# Designing a nanobody against uL23, one replacement at a time

The target is large ribosomal subunit protein uL23 from Methanosarcinales.

Target sequence: MNAIRYPFITEKAMMLMDENKLQFVVDTRANKTQVENDVVKMYGFTVKSVCTMTTMKGLKKALVTFNETDAAHEIATRIGLV

Starting nanobody, the first parent sequence, numbered straight along the chain: QVQLQESGGGLVQPGGSLRLSCAASGSTSNIFAMGWYRQAPGKQRELVAAIYRGGITDYADSVKGRFTISRDNAKNTVYLQMNSLKPEDTAVYYCTARLRGSQEDYWGQGTQVTVSS

Structure prediction before any mutation:
Amino acid sequence: MNAIRYPFITEKAMMLMDENKLQFVVDTRANKTQVENDVVKMYGFTVKSVCTMTTMKGLKKALVTFNETDAAHEIATRIGLV
Amino acid sequence: QVQLQESGGGLVQPGGSLRLSCAASGSTSNIFAMGWYRQAPGKQRELVAAIYRGGITDYADSVKGRFTISRDNAKNTVYLQMNSLKPEDTAVYYCTARLRGSQEDYWGQGTQVTVSS
């Protein structure tokens, strides 16, 4: 199962890139470990932490903090957000 | 540029074991995944096992519990311990490396593994 569905893009989410963080909408069944593993497999950067949260509409989001400097920005560039 | 050198292939009887090795050299700092694919005659190439930065591993269902991938980070070398080998494991095994920031995977020349009585 791939835990990552798509990036979560808002102005606030884009501001978190300065802290080397990205948000993703993830599978509701995914736990933090599954999110970390799939992010590493997809993008090749290691993960410092994952926070998950569920919205009122039932979407699960993950806030991923990366170890490597500029990882969030490089990922965002690769997937077309910047 | 990355160069991959495989070793350890050969002929083995069913139930036997082999250990494949793959050493990466060149510009290896951006390698985030190394692994093994195999291709049997007349079949499509398939993933066998991969190991990622942080020690995350991935295995084809057909080899789970029999094969173990590991990595020596100091030597940039990946190993595939293959136990309880079956005739259907017969294939050319290719080492691969995936680099951050590159659209291309790197491939070794392949090593033949033959499981036959």
């Amino acid at each position: 199962m791939n835990a990552i569905r798509y990036p979560f893009i808002t102005e606030k989410a884009m501001m978190l890139m300065d802290e080397n963080k990205l948000q993703f909408v993830v599978d509701t069944r995914a736990n933090k470990t599954q999110v970390e593993n799939d992010v590493v497999k997809m993008y090749g950067f290691t993960v410092k932490s994952v926070c998950t949260m569920t919205t009122m509409k039932g979407l699960k989001k993950a806030l991923v903090t990366f170890n490597e400097t500029d990882a969030a920005h490089e990922i965002a560039t690769r997937i077309g957000l910047v | 540029q990355v160069q991959l050198q495989e070793s350890g292939g050969g002929l083995v009887q069913p139930g036997g074991s082999l250990r494949l090795s793959c050493a990466a050299s060149g510009s290896t700092s951006n390698i985030f995944a190394m692994g093994w694919y195999r291709q049997a005659p007349g079949k499509q190439r398939e993933l066998v096992a991969a190991i990622y930065r942080g020690g995350i591993t991935d295995y084809a269902d057909s080899v789970k519990g029999r094969f173990t991938i590991s990595r020596d980070n100091a030597k940039n070398t990946v190993y595939l311990q293959m136990n309880s080998l079956k005739p259907e494991d017969t294939a050319v095994y290719y080492c691969t490396a995936r680099l951050r920031g590159s659209q291309e995977d790197y491939w070794g020349q392949g090593t033949q593994v033959t499981v036959s009585s």

Every structure and every verdict on binding below comes from computation; nothing here has been measured in a laboratory.

## CDR3 and CDR2 at G44 and K41

The binder's R100 sits in CDR3. Its side chain hydrogen-bonds to the backbone of the target's G44 and rests against G44 and F45. What happens with R100→L, which swaps a long, charged side chain for a shorter, greasy one?

Prediction: the variant is expected to be a weaker binder than the parent sequence. The model finds no placement reliable enough to read new contacts from. A likely reason is that leucine cannot form the side-chain hydrogen bond that arginine makes to G44.

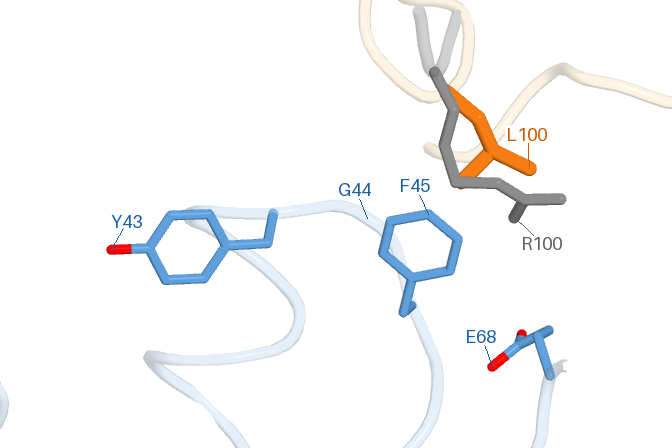
R100→L, laid onto the earlier design's pose, with the old side chain in gray, the new one in orange and target residues Y43, G44, F45 and E68 in blue. Dashes in these pictures mark polar contacts in a single prediction; the text goes by what most predictions agree on, which may be fewer bonds.

In CDR2, the binder's Y52 lies against the target's K41. How does the interface respond to Y52→S, which puts a small polar side chain where a large aromatic one was?

Prediction: the effect is negative, and the parent sequence stays as it was. The variant's position on the target is too uncertain to give contacts. Serine has no ring and far less surface to lay against K41, which probably accounts for the drop.

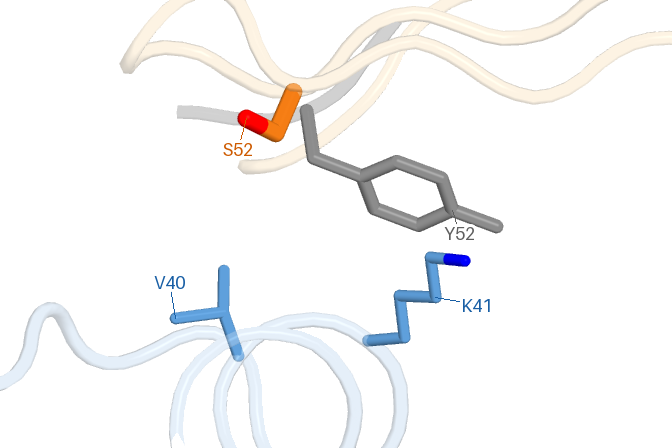
Y52→S, laid onto the earlier design's pose, with target residues V40 and K41.

Also in CDR2, the binder's T57 makes only marginal contact with the target's K41. Does T57→G, which removes the side chain altogether, matter at such a lightly used position?

Prediction: yes, for the worse; predicted affinity is lower. The pose is again unreliable, and so little contact was there to lose that the contacts do not explain the result. One possibility is that glycine, the most flexible residue, loosens the loop that holds its neighbors in place.

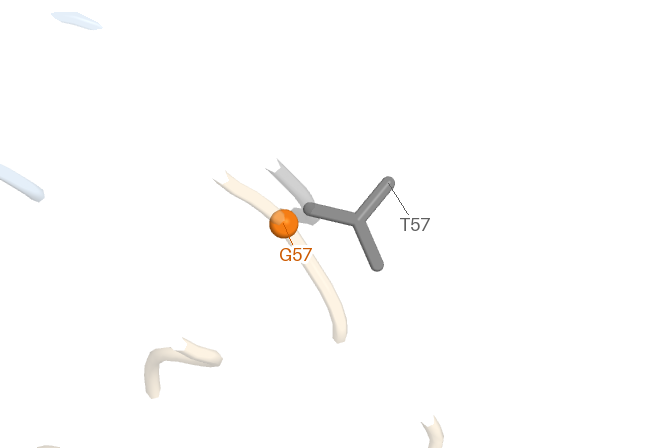
T57→G; no target residue is close enough to be drawn.

The next variant carries two replacements. I56→L changes a CDR2 residue that sits against the target's N37 and V40, and R100→P changes the CDR3 arginine that bonds to G44's backbone and touches G44 and F45. What is the combined effect of a reshaped greasy side chain and a rigid, uncharged one?

Prediction: this pair is expected to bind more weakly than the parent sequence. Neither new residue has a dependable position. Proline, like leucine before it, cannot supply arginine's side-chain hydrogen bond, which may contribute, but the pair does not show how much of the loss belongs to either replacement.

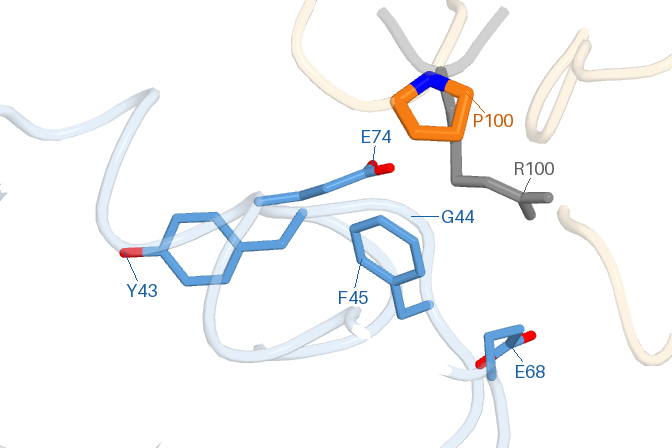
R100→P, with target residues Y43, G44, F45, E68 and E74.

Back at Y52, which rests on the target's K41, the variant is Y52→H. Histidine is also aromatic, but smaller and more polar than tyrosine. Is an aromatic ring of any kind enough here?

Prediction: apparently not, since the predicted effect is negative. No trustworthy contacts can be listed for H52. Together with the serine variant, this suggests that tyrosine's larger ring surface is useful beside K41, although the model offers no direct view of what fails.

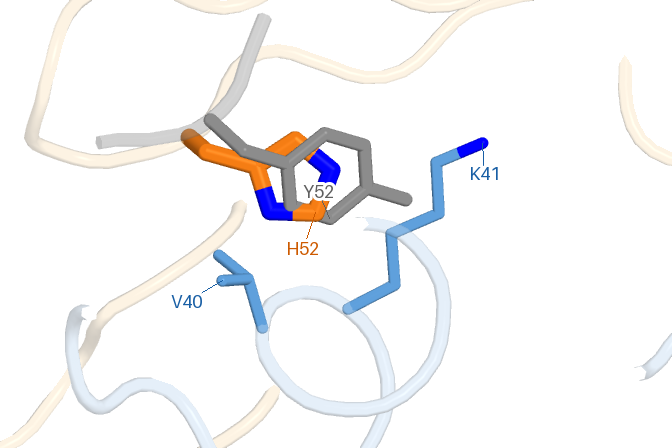
Y52→H, with target residues V40 and K41.

## CDR3 and CDR1 near R78 and G44

The binder's G101 is next to R100 in CDR3. Having no side chain, it only grazes the target's R78. What does G101→W do, placing the largest natural side chain at this spot?

Prediction: predicted affinity is higher, and W101 is carried forward into the parent sequence. The tryptophan now lies against Y43, F45, E74, I75 and R78 of the target. The likely reason is size: a broad aromatic surface covers a mixed patch of aromatic, greasy and charged residues that glycine left almost untouched.

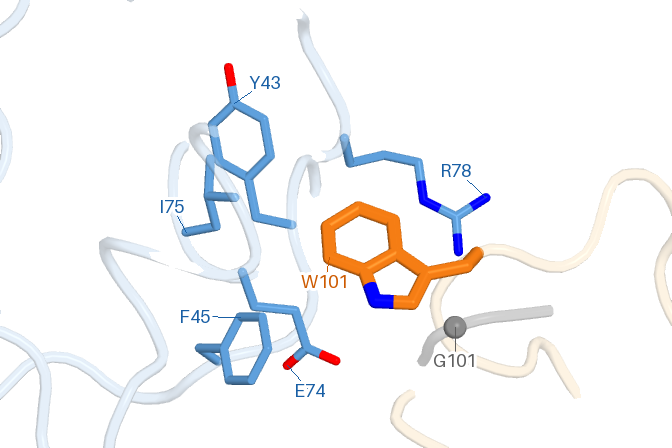
G101→W, with target residues Y43, F45, E74, I75 and R78.

Two replacements come together next. F32→I trades an aromatic CDR1 residue that touches the target's G44 for a smaller greasy one. Q103→R puts a positive charge in CDR3 at a position with no steady contact to the target. Where does the pair leave the interface?

Prediction: the variant is expected to be a much stronger binder, so I32 and R103 both join the parent sequence. I32 still touches G44, and R103 still has no steady contact. The gains appear elsewhere: the side chain of the binder's R53 hydrogen-bonds to G44's backbone and rests on G44, while R100 adds a side-chain bond to the backbone of Y43. Perhaps the smaller I32 leaves room for these arginines, but the two replacements were never separated, so neither can claim the gain.

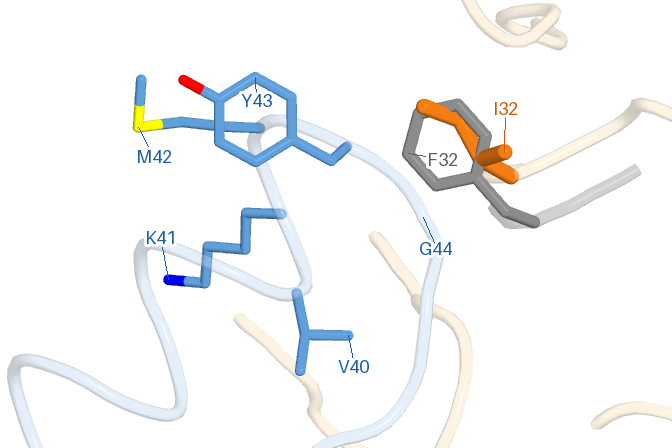
F32→I, with target residues V40, K41, M42, Y43 and G44.

## R100 in CDR3, along Y43, G44 and F45

In the current parent sequence, R100's side chain hydrogen-bonds to the backbones of the target's Y43 and G44 and rests against F45. Can R100→H, a shorter side chain that still has polar groups, take over this work?

Prediction: only in part, and the variant is expected to be a weaker binder. H100 keeps the bond to Y43's backbone and sits against G44 and F45, but the bond to G44's backbone is gone. R53 also loses its packing against G44. Histidine's shorter reach is a plausible cause.

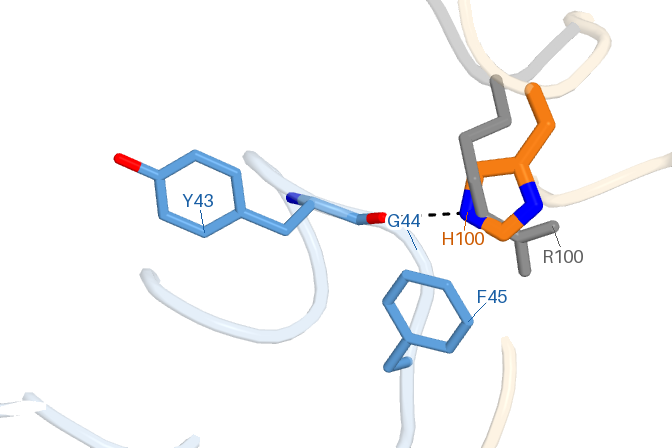
R100→H, with target residues Y43, G44 and F45.

The next variant pairs R100→Y with W101→H. R100 has the contacts just described. W101 covers Y43, F45, E74, I75 and R78 of the target, and its own backbone hydrogen-bonds to R78. Could two different ring-bearing residues fill these neighboring places?

Prediction: the effect is strongly negative. The model settles on no dependable pose. Tyrosine lacks arginine's charge and histidine has much less surface than tryptophan, so both changes may hurt, but the variant cannot divide the loss between them.

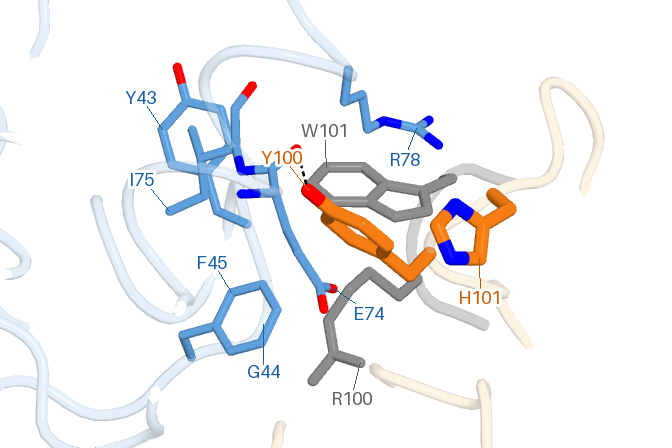
R100→Y and W101→H, with target residues Y43, G44, F45, E74, I75 and R78.

Now consider R100→K alone. Lysine keeps the positive charge and much of the length at a position that bonds to the backbones of Y43 and G44 and touches F45. Is charge what counts?

Prediction: charge alone does not seem to suffice, because predicted affinity is much lower. K100 has no reliable placement. Arginine's head group can form more hydrogen bonds at once than lysine's, which fits a position where one side chain serves two backbone partners.

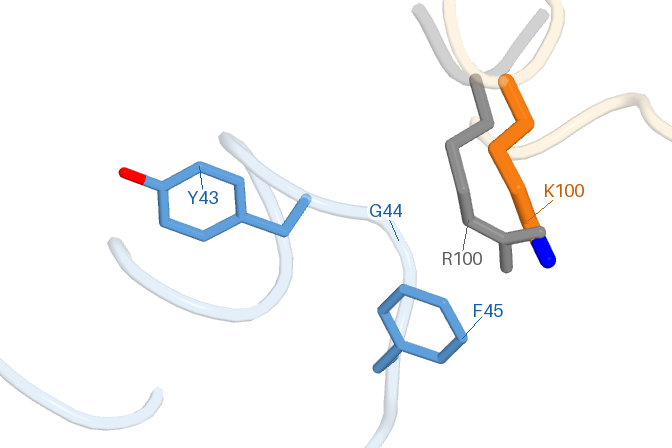
R100→K, with target residues Y43, G44 and F45.

## CDR2 facing N37, V40, K41 and T46

Two CDR2 residues change at once here. Y52→E replaces the tyrosine resting on the target's K41 with a negatively charged side chain, and G54→N adds a polar side chain where glycine only brushes the target's T46. Does an opposite charge near K41 make up for the missing ring?

Prediction: not in this combination, which is expected to be a much weaker binder. Neither new residue is placed with confidence. Glutamate could in principle attract lysine, but it lacks tyrosine's aromatic surface, and the added bulk at position 54 may also interfere. The two effects cannot be told apart.

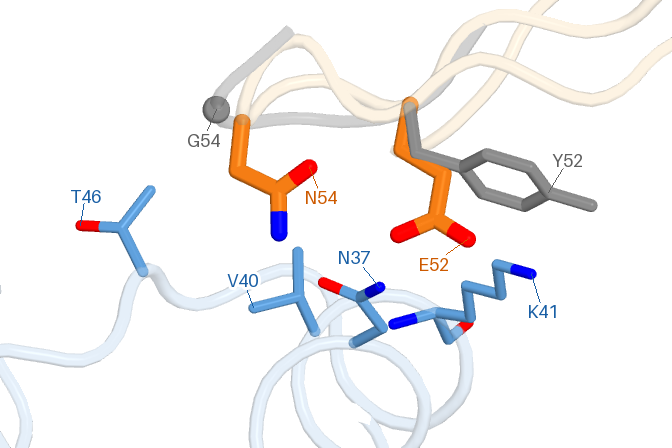
Y52→E and G54→N, laid onto the earlier design's pose, with target residues N37, V40, K41 and T46.

G54→S is a smaller step, taken alone: one short polar side chain in place of glycine, still beside T46. How much can so modest a replacement change?

Prediction: a great deal, as the predicted effect is strongly negative. No contacts for S54 can be trusted. Glycine's near-absence of contact does not explain this, but a plausible inference is that the loop needs glycine's small size or flexibility here.

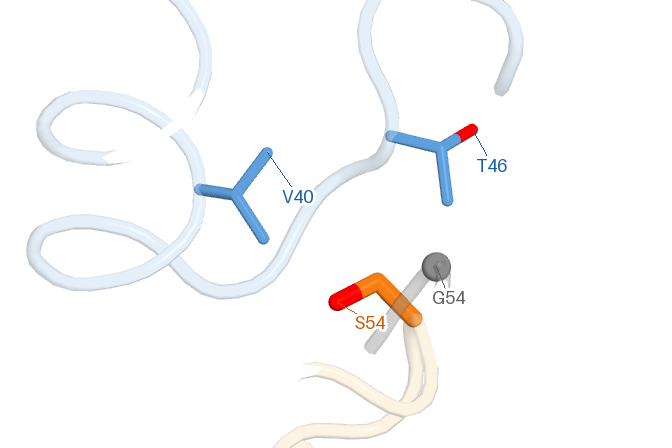
G54→S, with target residues V40 and T46.

The following variant joins I56→F in CDR2 with W101→Y in CDR3. I56 sits against the target's N37 and V40; W101 spans Y43, F45, E74, I75 and R78 and bonds to R78 through its backbone. What comes of one larger ring and one smaller one?

Prediction: predicted affinity is much lower, and the parent sequence is unchanged. The pose is unreliable at both positions. Phenylalanine may be too bulky beside N37 and V40, and tyrosine offers less surface than tryptophan, yet nothing in this pair shows which matters more.

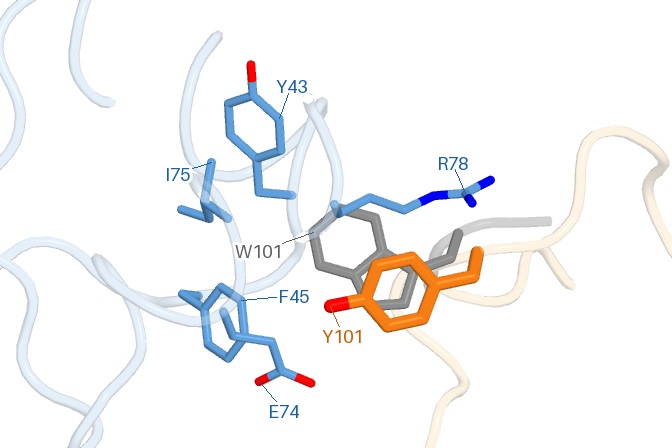
W101→Y, laid onto the earlier design's pose, with target residues Y43, F45, E74, I75 and R78.

I56→V is gentler, trimming the side chain that touches N37 and V40 while keeping it greasy and branched. Does the interface notice?

Prediction: it does, and the variant is expected to be a weaker binder. V56 still rests on N37 and V40 and even reaches K41, but R53 no longer hydrogen-bonds to G44's backbone. That lost bond is the likeliest visible cause, though how a change at position 56 leads to it is not clear.

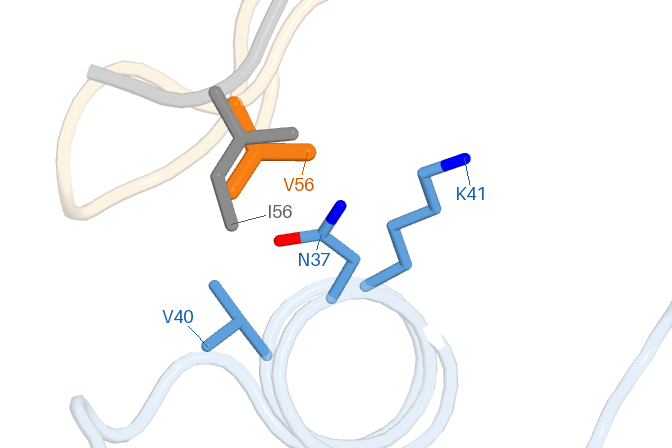
I56→V, with target residues N37, V40 and K41.

The next variant combines G54→S, beside T46, with D58→S. The binder's D58 forms a salt bridge with the target's K41, which an uncharged serine cannot make. What does the pair do?

Prediction: the effect is strongly negative. Neither serine has a dependable position. Losing the negative charge opposite K41 probably does not help, but G54→S alone is already predicted to be very costly, so the share due to D58 remains unknown.

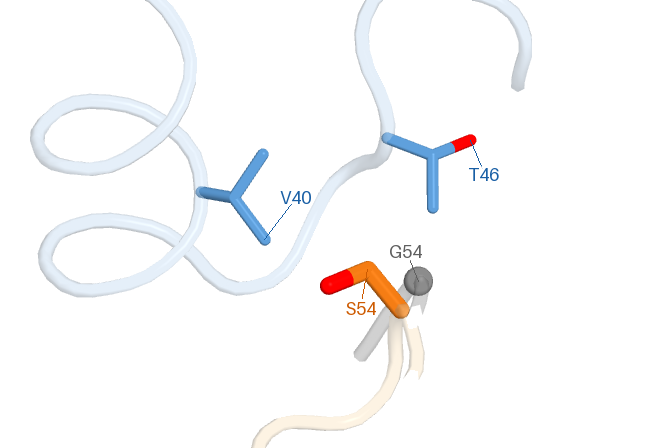
G54→S, laid onto the earlier design's pose, with target residues V40 and T46.

At position 56 once more, I56→K replaces the greasy side chain against N37 and V40 with a long, positively charged one. How does this patch, with K41 close by, receive it?

Prediction: poorly; the variant is expected to be a much weaker binder. The model gives no reliable pose. A positive charge suits neither the greasy V40 nor the like-charged K41, which is a reasonable explanation.

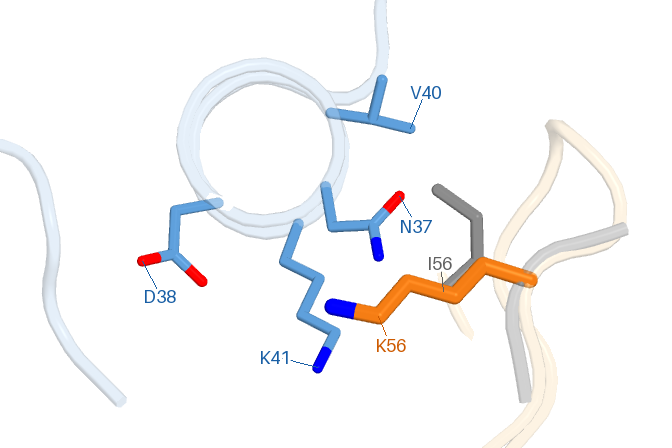
I56→K, laid onto the earlier design's pose, with target residues N37, D38, V40 and K41.

## CDR3, CDR2 and CDR1 around G44

Both neighboring CDR3 contacts change in the next variant. R100→L affects the side chain bonded to the backbones of Y43 and G44 and resting on F45; W101→S affects the wide ring over Y43, F45, E74, I75 and R78, whose backbone also bonds to R78. What remains when both become smaller and uncharged?

Prediction: too little, it seems, since predicted affinity is much lower. No contact at either position can be read with confidence. Leucine cannot replace arginine's hydrogen bonds and serine cannot cover tryptophan's surface, so both losses are plausible contributors, with their shares unresolved.

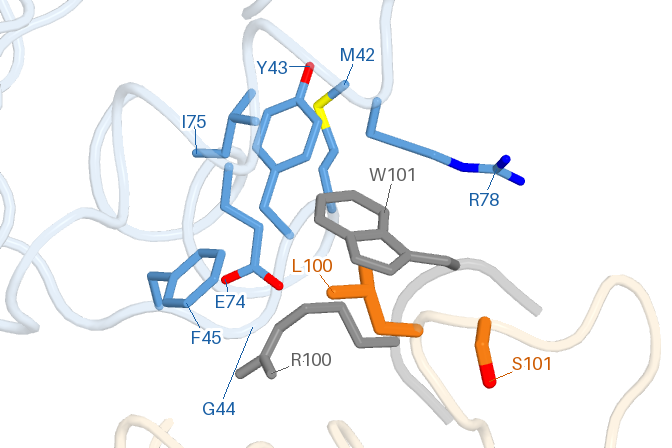
R100→L and W101→S, laid onto the earlier design's pose, with target residues M42, Y43, G44, F45, E74, I75 and R78.

In CDR2, the side chain of the binder's R53 hydrogen-bonds to the backbone of the target's G44 and rests on the same residue. Would R53→Y, aromatic and uncharged, serve as well?

Prediction: no, the variant is expected to be a much weaker binder. Y53 does touch G44 and T46, but the hydrogen bond to G44 disappears, and W101 loses its contact with E74. The extra packing apparently does not repay the lost polar contact.

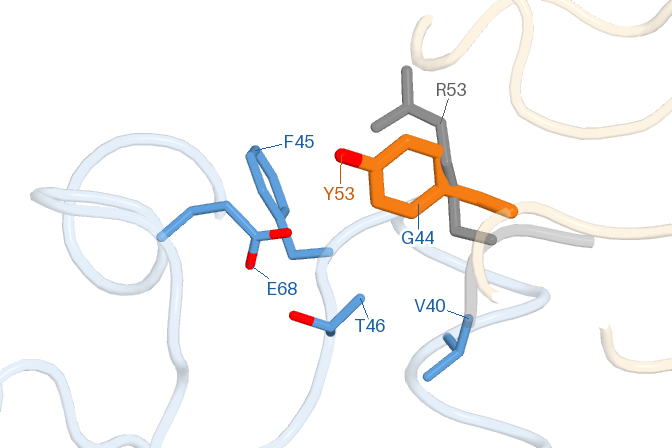
R53→Y, with target residues V40, G44, F45, T46 and E68.

In CDR1, I32 rests against the target's G44. I32→R brings a third arginine close to a glycine that R53 and R100 already contact. Is there use for another?

Prediction: the effect is negative, and I32 stays. R32 does gain a side-chain hydrogen bond to K41's backbone while still touching G44, and R100 now packs on G44 too. In exchange, R53 loses its bond to G44's backbone and R100 its bond to Y43's. The newcomer probably competes with the two arginines for limited space.

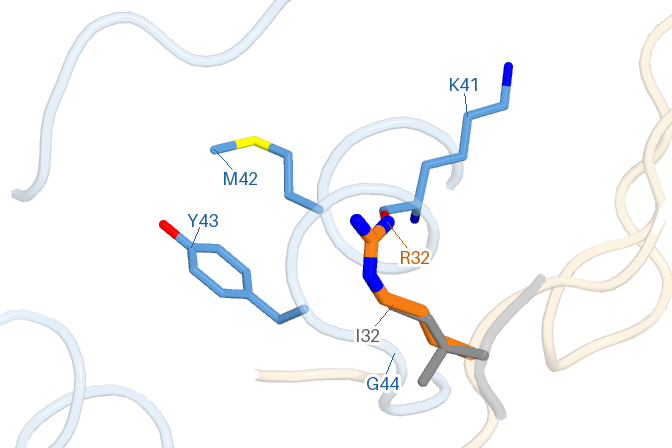
I32→R, with target residues K41, M42, Y43 and G44.

With all variants told, the best design is the parent sequence that carries G101→W, F32→I and Q103→R. It is predicted to bind much more strongly than the starting nanobody, and its modelled interface is moderately confident.

Final design: QVQLQESGGGLVQPGGSLRLSCAASGSTSNIIAMGWYRQAPGKQRELVAAIYRGGITDYADSVKGRFTISRDNAKNTVYLQMNSLKPEDTAVYYCTARLRWSREDYWGQGTQVTVSS

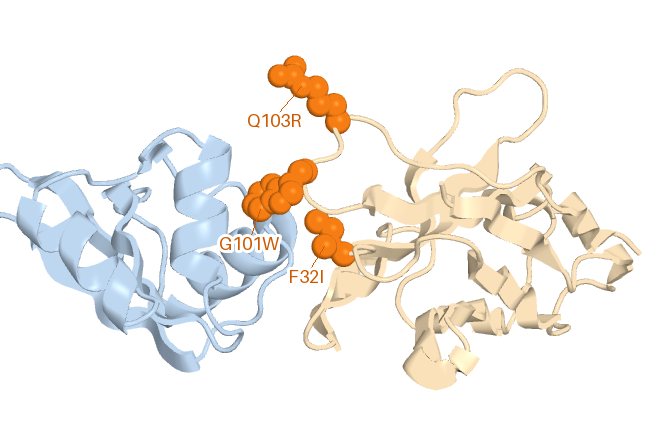
The whole final complex, with the target in pale blue, the binder in pale orange and the side chains that differ from the start as orange spheres.

## What uL23 wants from a binder

The predictions favor a binder that grips the target's exposed backbone around Y43 and G44 with arginine. At position 100, leucine, proline, histidine, tyrosine and lysine all fare worse, some of them alongside a second replacement. At position 53, arginine is favored over tyrosine, the only alternative tried.

Beside that grip, they favor a broad aromatic side chain at position 101, lying over Y43, F45, E74, I75 and R78. Tryptophan clearly improves on glycine; histidine, tyrosine and serine look poor there, but only in variants that also changed another contact.

Along the helix residues N37, V40 and K41, the predictions favor isoleucine at position 56, with valine weaker and lysine much weaker. Tyrosine is favored at position 52, next to K41. An acidic residue at 58 makes chemical sense opposite the same lysine, though its own contribution was never isolated.

At position 32, a compact greasy residue is favored over arginine. Its advantage over phenylalanine is less certain, because isoleucine arrived together with R103, which has no steady contact of its own.

What to avoid is mostly disturbance: a side chain at G54, a glycine at T57, or an added arginine that displaces existing hydrogen bonds. On these predictions, residues that hardly touch uL23 can matter as much as those that hold it, and a new contact is worthwhile only if the old ones survive it.